# Mutations in a minibinder against a PTS EIIA type-4 domain-containing protein

The target was a PTS EIIA type-4 domain-containing protein from a Gemmatimonadaceae bacterium.

Target sequence: MSSRGLALVAGHGDYASGLLSAAAEIIGETSAFVTMSNRNLGADEIERLMRELVSSRGIRVIFTDLPAGSCTIAARRVVRSQPDVTLVTGANLAALLHFASHEAGTAYEAASSAAERAKASVLVVGSPDGN

Starting binder sequence: MSEYYKLVQRAIRIFKALQRNPEDEEIIAQAAEVLGELRAIKVKSPGYQWFLKNYIPDMAKVLKESEEEVAQ

Here is the predicted structure of the unmutated complex.
């Protein structure tokens, strides 16, 4: 584990654990990440758990599955009160791989570069005419 | 652990150290060596190929910038 901290991956169902499983298959280990699910939890409880993890594990970046939902609501509250923590919503495998393999000077720079990689990895392949 | 995973994990450690210490000549030398290994490794997995195709150019740029900094 880096002394600089970890990222948190949070979302519905097996989103976080599934993404970590996939990331491990590409780069071997994913010790940069902590995971959580919103199962049976509301945004207030998720926020409390996120704050505990941020403090105890040195989390600087939070990745969530969607721009909305209880994990993202909780994460927005955390970021509002803790300026050294950044949120990336709608995160995919490319975001996590980029974060794990690159160094940045700030949490915002790390989050921004991961988000740009994530967006760049989403392609539409097919014919525009629908034939 | 496969040779691919060992190499990638070592590369990540070295390049993160280089980004934190961009003028350290020993780290620069280690980064140059591991970048050559990344370019030479043969992998069959399309996922590994995709990762390397994105990772190698990023790290080559990091290394070039460090080499130019020290050369001044």
């Amino acid at each position: 584990m880096s002394s600089r901290g970890l990222a948190l991956v949070a979302g519905h169902g097996d989103y976080a654990s599934g993404l970590l499983s996939a990331a491990a298959e590409i780069i071997g280990e994913t010790s940069a990440f902590v995971t959580m699910s919103n199962r049976n939890l509301g945004a207030d409880e998720i926020e409390r758990l996120m704050r505990e993890l941020v403090s105890s594990r040195g989390i600087r970046v939070i990745f969530t599955d969607l721009p909305a939902g209880s994990c993202t609501i909780a994460a927005r509250r955390v970021v509002r009160s803790q300026p050294d923590v950044t949120l990336v919503t709608g995160a995919n495998l490319a975001a996590l791989l980029h974060f794990a393999s690159h160094e940045a000077g700030t949490a915002y720079e790390a989050a921004s570069s991961a988000a740009e990689r994530a967006k760049a990895s989403v392609l539409v392949v097919g014919s525009p005419d629908g034939n | 652990m496969s040779e691919y995973y060992k190499l990638v994990q070592r590369a990540i450690r070295i390049f993160k150290a280089l980004q934190r210490n961009p003028e350290d000549e020993e780290i620069i030398a280690q980064a140059a060596e591991v970048l050559g290994e990344l370019r030479a490794i043969k992998v069959k997995s399309p996922g590994y190929q995709w990762f390397l195709k994105n990772y190698i150019p990023d790290m080559a740029k990091v290394l070039k910038e460090s080499e130019e900094e020290v050369a001044q």

All structures and changes in binding described here were computed, and none was measured.

## Y55F

The Y55F mutation, in helix 3 of the binder, produced a large predicted gain. Both rings lay against target S101, but the mutant added contacts elsewhere: binder Y5 reached target I27, and binder F15 and K16 reached target H102. The tyrosine hydroxyl had made no hydrogen bond to the target, so removing it may have spared the cost of burying a polar group and allowed a closer fit. This mutant became the parent sequence.

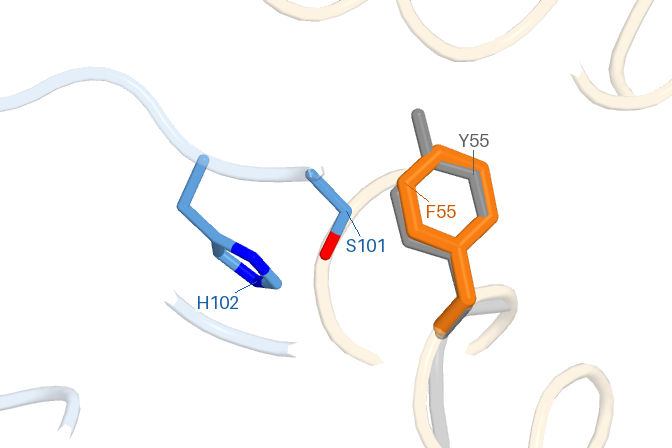
Y55F beside target S101 and H102, with the old side chain in gray, the new one in orange and target residues in blue. In every panel, a dashed line is a polar contact in that particular model; the text counts only contacts that most of the models share.

## Y4F

Y4F, in helix 1, ranked far worse than the parent sequence. Binder Y4 had formed a hydrogen bond to the backbone of target I26, and with phenylalanine the binder could not be placed reliably. Since only the hydroxyl was removed, that bond was probably an important anchor.

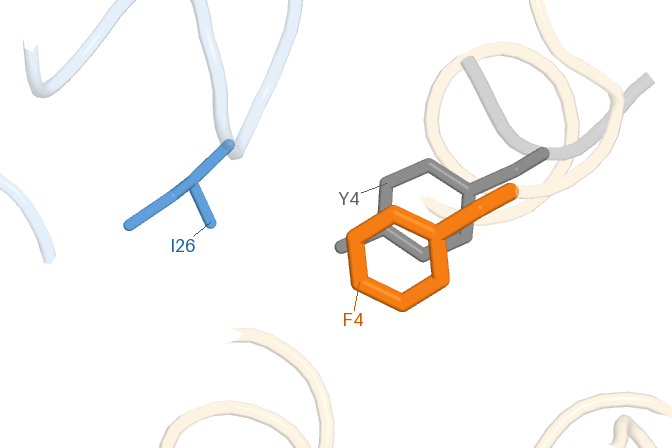
Y4F and target I26.

## Y4L and N54Q

With Y4L and N54Q, the modelled interface deteriorated sharply, and the binding mode became uncertain. Leucine could not supply the side-chain bond to target I26. Glutamine lengthened a helix 3 residue that had rested on target R117 and hydrogen-bonded to it. The loss of Y4 may have been sufficient, leaving the effect of N54Q unknown.

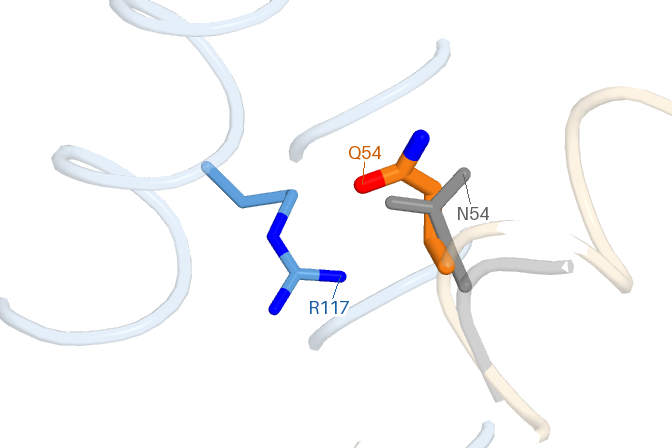
N54Q and target R117.

## F15E, R20H, Y48K and N54Y

The combination of F15E, R20H, Y48K and N54Y was inferior by the score. Binder E15 exchanged packing on target H102 for a hydrogen bond to the backbone of target E103. Binder H20 hydrogen-bonded to E103 but lacked the arginine's salt bridge. Binder K48 only grazed target E25 and I26, whereas Y48 had rested on I26, and binder Y54 preserved both kinds of contact with target R117.

Binder K16 also lost contact with target S101 and H102, as did binder F51 with target L97. The new polar bonds apparently did not make up for these losses, although no single mutation could be blamed.

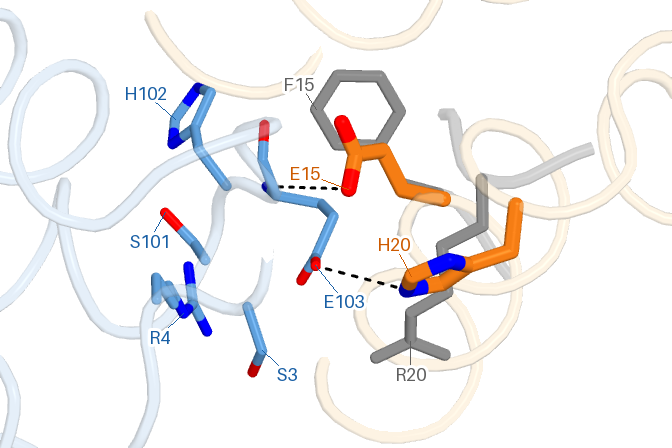
R20H and F15E near target R4, S101, H102 and E103.

## Y4Q, V8K, K16V and F55Y

Together, Y4Q, V8K, K16V and F55Y were predicted to destabilize the complex greatly. No dependable model of binding emerged. The mutant replaced the Y4 anchor, put a charge where binder V8 had met the nonpolar target I27, and restored the hydroxyl at position 55. Valine also shortened binder K16, which had bonded to the backbone of target A100 and lain along S101 to E103. Any of these could have contributed.

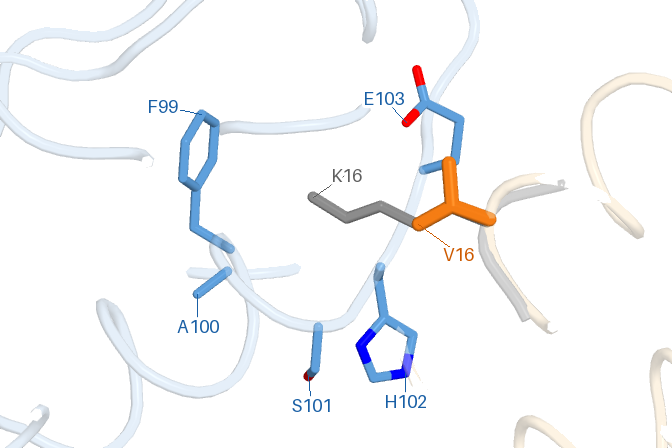
K16V near target F99 to E103, with the mutant superimposed on the pose of the parent sequence.

## Y5W, G47S, F51V and F55H

A large predicted loss followed from Y5W, G47S, F51V and F55H. The binder's position was again uncertain, although Y4 was intact. In the parent sequence, binder Y5 had fitted against target E25, I27 and G28, and binder G47 had lain just beside target I26, so larger residues may have crowded these sites. Valine probably could not span target I26, I27, L97 and S101 as binder F51 had, and histidine returned polarity to position 55. These effects were not separated.

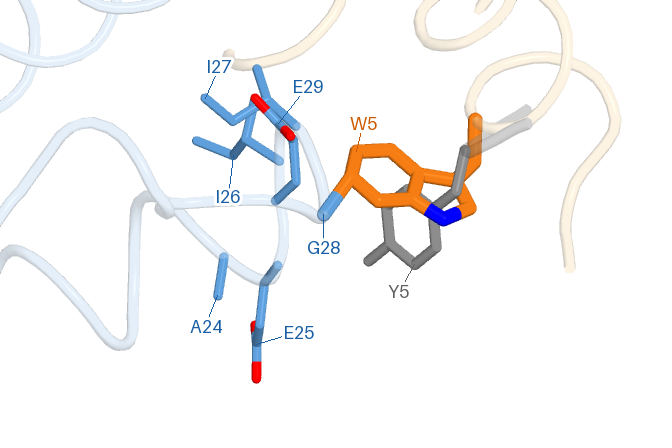
Y5W near target A24 to E29.

## Y4M

Y4M alone was far inferior by the score. Methionine made no lasting contact with the target, and the bond to the backbone of target I26 disappeared. As with Y4F, a nonpolar side chain did not substitute for the tyrosine.

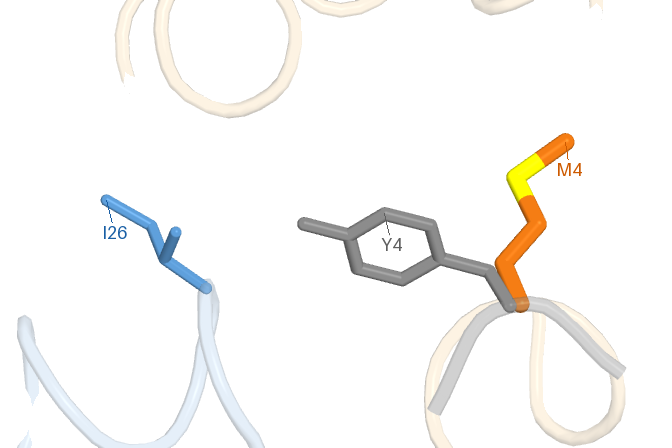
Y4M and target I26.

## E3A and Y48R

The modelled interface improved with E3A and Y48R. Binder position 3 had no persistent target contact with either residue. Binder R48 kept the packing on target I26 and added a hydrogen bond to the backbone of target E25. Arginine suits such a site because its aliphatic stem can cover a nonpolar group while its tip donates hydrogen bonds. Y48R was therefore the likelier cause, though the pair was tested together. Both mutations entered the parent sequence.

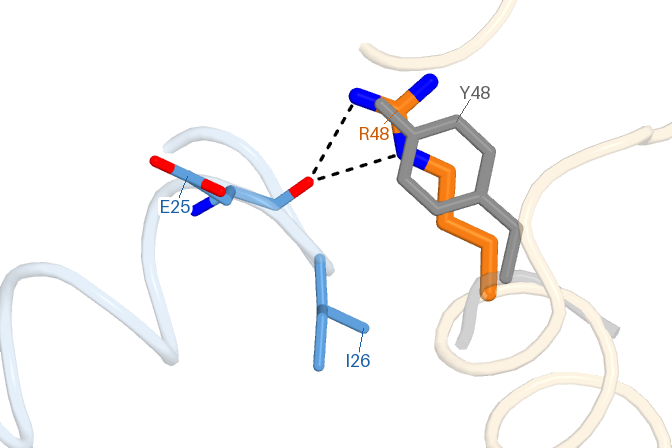
Y48R beside target E25 and I26.

## Y4F, I12P, K16Q and D58N

The mutant carrying Y4F, I12P, K16Q and D58N ranked much worse. Its placement on the target was unresolved. Y4F had already been damaging alone, and proline probably distorted helix 1 where binder I12 had met target I27 and S101. D58N removed the charge behind a salt bridge to target R117, at a residue that also bonded to target H102. K16Q removed a positive charge close to target R4, but any benefit was undetectable.

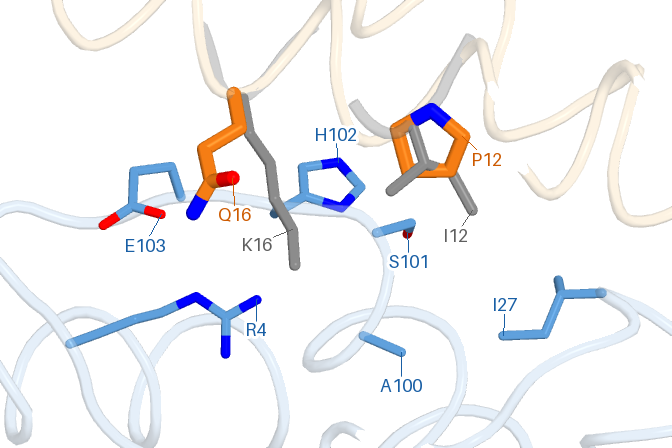
K16Q and I12P near target R4, I27 and A100 to E103, with the mutant superimposed on the pose of the parent sequence.

## N21V

N21V left the ranking essentially unchanged. Neither side chain at this binder loop position engaged the target consistently, which plausibly explained the tolerance. The mutation was not retained.

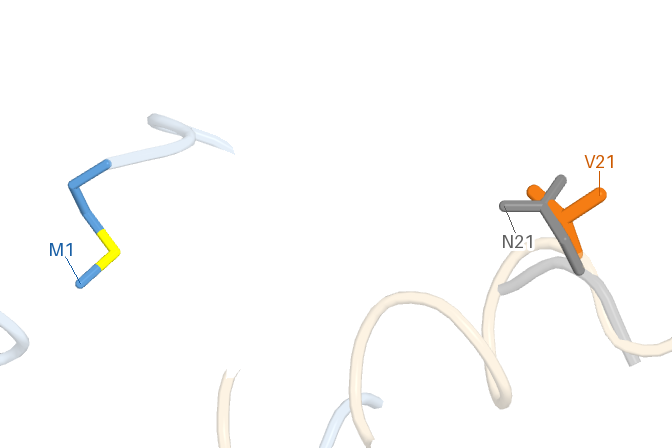
N21V and target M1.

## Y5F, N21E, P57G and E67Q

Y5F, N21E, P57G and E67Q together gave a predicted gain. Binder F5 kept the packing on target E25, I27 and G28 but gave up the hydrogen bond to the E25 backbone. Binder N54 also lost its hydrogen bond to target R117. The other three mutated positions had no regular target contact before or after, so the contacts did not explain the gain. Removing proline from helix 3 may have eased strain, but this was not tested separately. All four mutations were carried into the parent sequence.

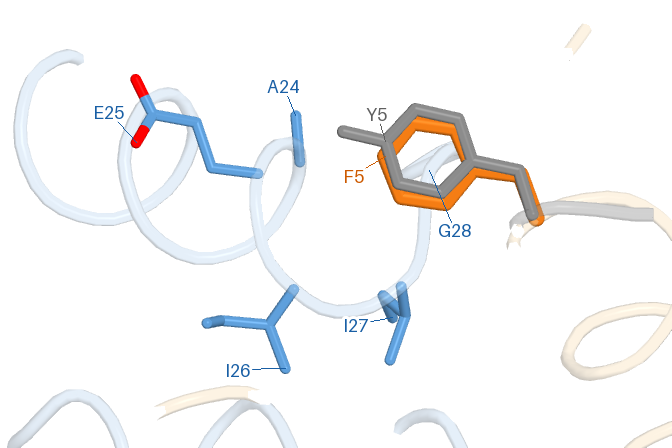
Y5F beside target A24 to G28.

## I12G

I12G was predicted to destabilize the complex. Binder I12 had packed against target S101, whereas glycine had no side chain to fill that space and is also less favorable in a helix. A new contact between binder Q19 and target H102 evidently did not compensate.

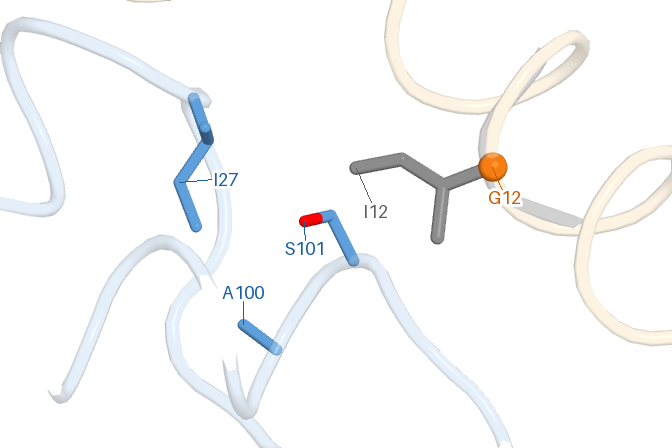
I12G near target I27, A100 and S101.

## R20K

R20K was about equal to the parent sequence by the score. Binder K20 still lay against target E103, but the salt bridge was absent, suggesting that this ion pair contributed little. Arginine was kept.

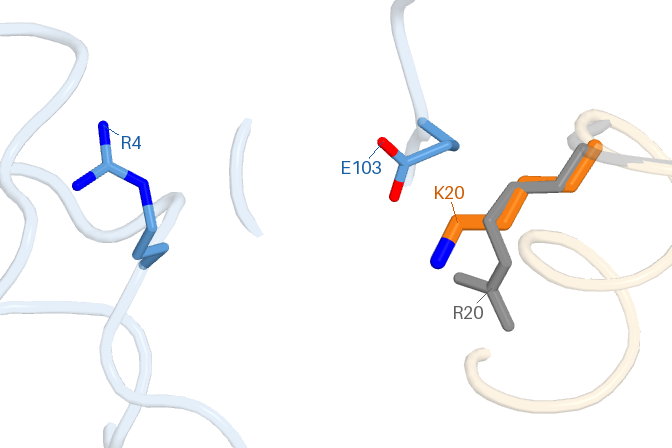
R20K near target R4 and E103.

## F5L and F15V

With F5L and F15V, the modelled interface deteriorated. Binder L5 retained target I27 and G28 but no longer reached E25. Binder V15 lost the contact with target H102 and only brushed S101. The smaller side chains appeared to cover less of the target than the rings had, although the share of each in the loss was unknown.

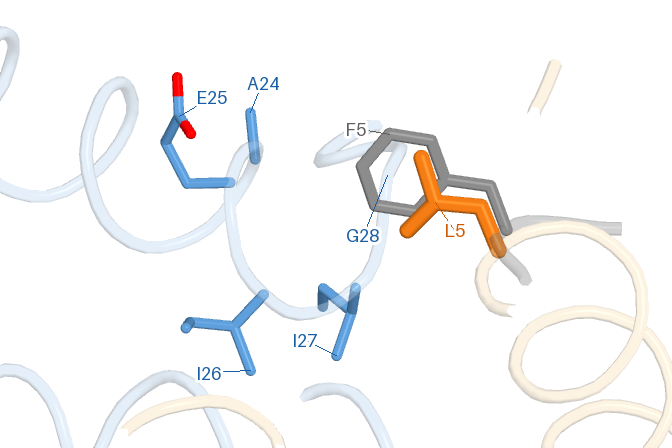
F5L beside target A24 to G28.

## I12V

I12V made no appreciable difference to predicted binding. Valine still met target S101, though binder Q9 lost its hydrogen bond to the backbone of target I27. Taken with I12G, this suggested that position 12 needed some nonpolar bulk but could spare one carbon. The parent sequence kept isoleucine.

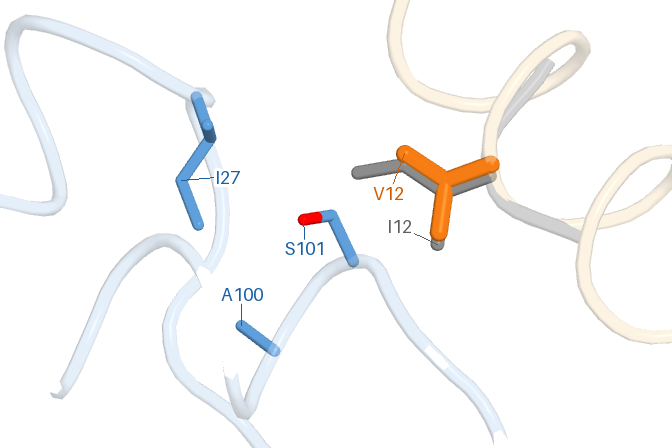
I12V near target I27, A100 and S101.

## R48Y

The reversion R48Y caused a large predicted loss. Binder Y48 kept the backbone bond to target E25 and packed on both E25 and I26, so the contacts did not account for the result. Arginine's positive charge may have been favorable near the acidic E25. Whatever the cause, this single mutation isolated a preference for arginine over tyrosine in this sequence.

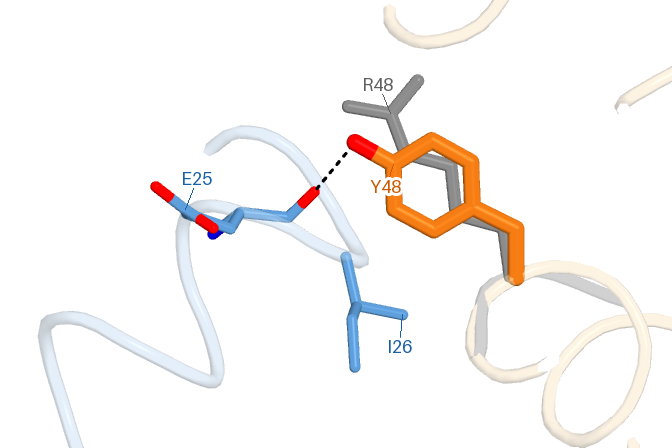
R48Y beside target E25 and I26.

## F5R, V8P, Q19E and N54K

F5R, V8P, Q19E and N54K ranked far worse as a set. Binder R5 and P8 lost their predecessors' contacts around target I27, and proline probably disrupted helix 1. Binder E19 kept the backbone bond to target E103 and also touched H102, while binder K54 scarcely met the like-charged target R117. Binder Q9 lost its bond to target I27, and binder R48 and W50 lost their packing on target I26 and A94, respectively. The disturbance thus extended to both helices, but could not be assigned to one mutation.

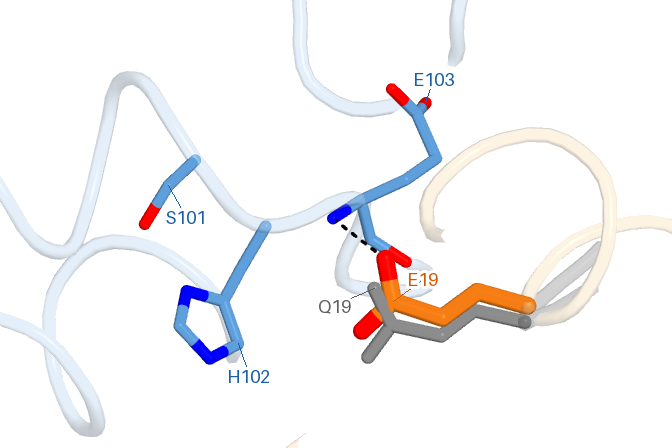
Q19E beside target S101, H102 and E103.

## The final design and the preferences of the target

The best design carried E3A, Y5F, N21E, Y48R, Y55F, P57G and E67Q. It ranked far better than the starting binder, and its interface was predicted with confidence.

Final binder sequence: MSAYFKLVQRAIRIFKALQREPEDEEIIAQAAEVLGELRAIKVKSPGRQWFLKNFIGDMAKVLKESQEEVAQ

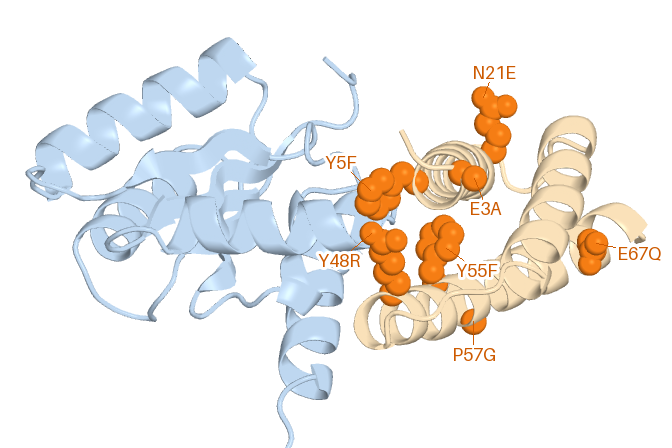
The final complex, with the target in pale blue, the binder in pale orange and side chains that differ from the start as orange spheres.

The predictions favored a binder that combined nonpolar packing with hydrogen bonds to the target's backbone. Single mutations gave the clearest evidence: they favored tyrosine at binder position 4 to bond with target I26, arginine at 48 beside target E25 and I26, and phenylalanine at 55 against target S101. Position 12 accepted isoleucine or valine, and position 20 arginine or lysine.

Other preferences rested on combined mutations or on contacts alone. Binder F5, V8 and F51 covered target I27 and its neighbors, F15 met target H102, and W50 met target A94, all favoring nonpolar side chains, mostly large ones. Binder Q9, K16 and Q19 bonded to the backbones of target I27, A100 and E103, respectively, while the acidic D58 engaged target H102 and R117.

The predictions argued against replacing binder Y4 or R48, restoring the hydroxyl at 55, or placing glycine at 12. Less directly, they disfavored proline within helix 1 and smaller or charged side chains in place of the aromatic residues at the interface.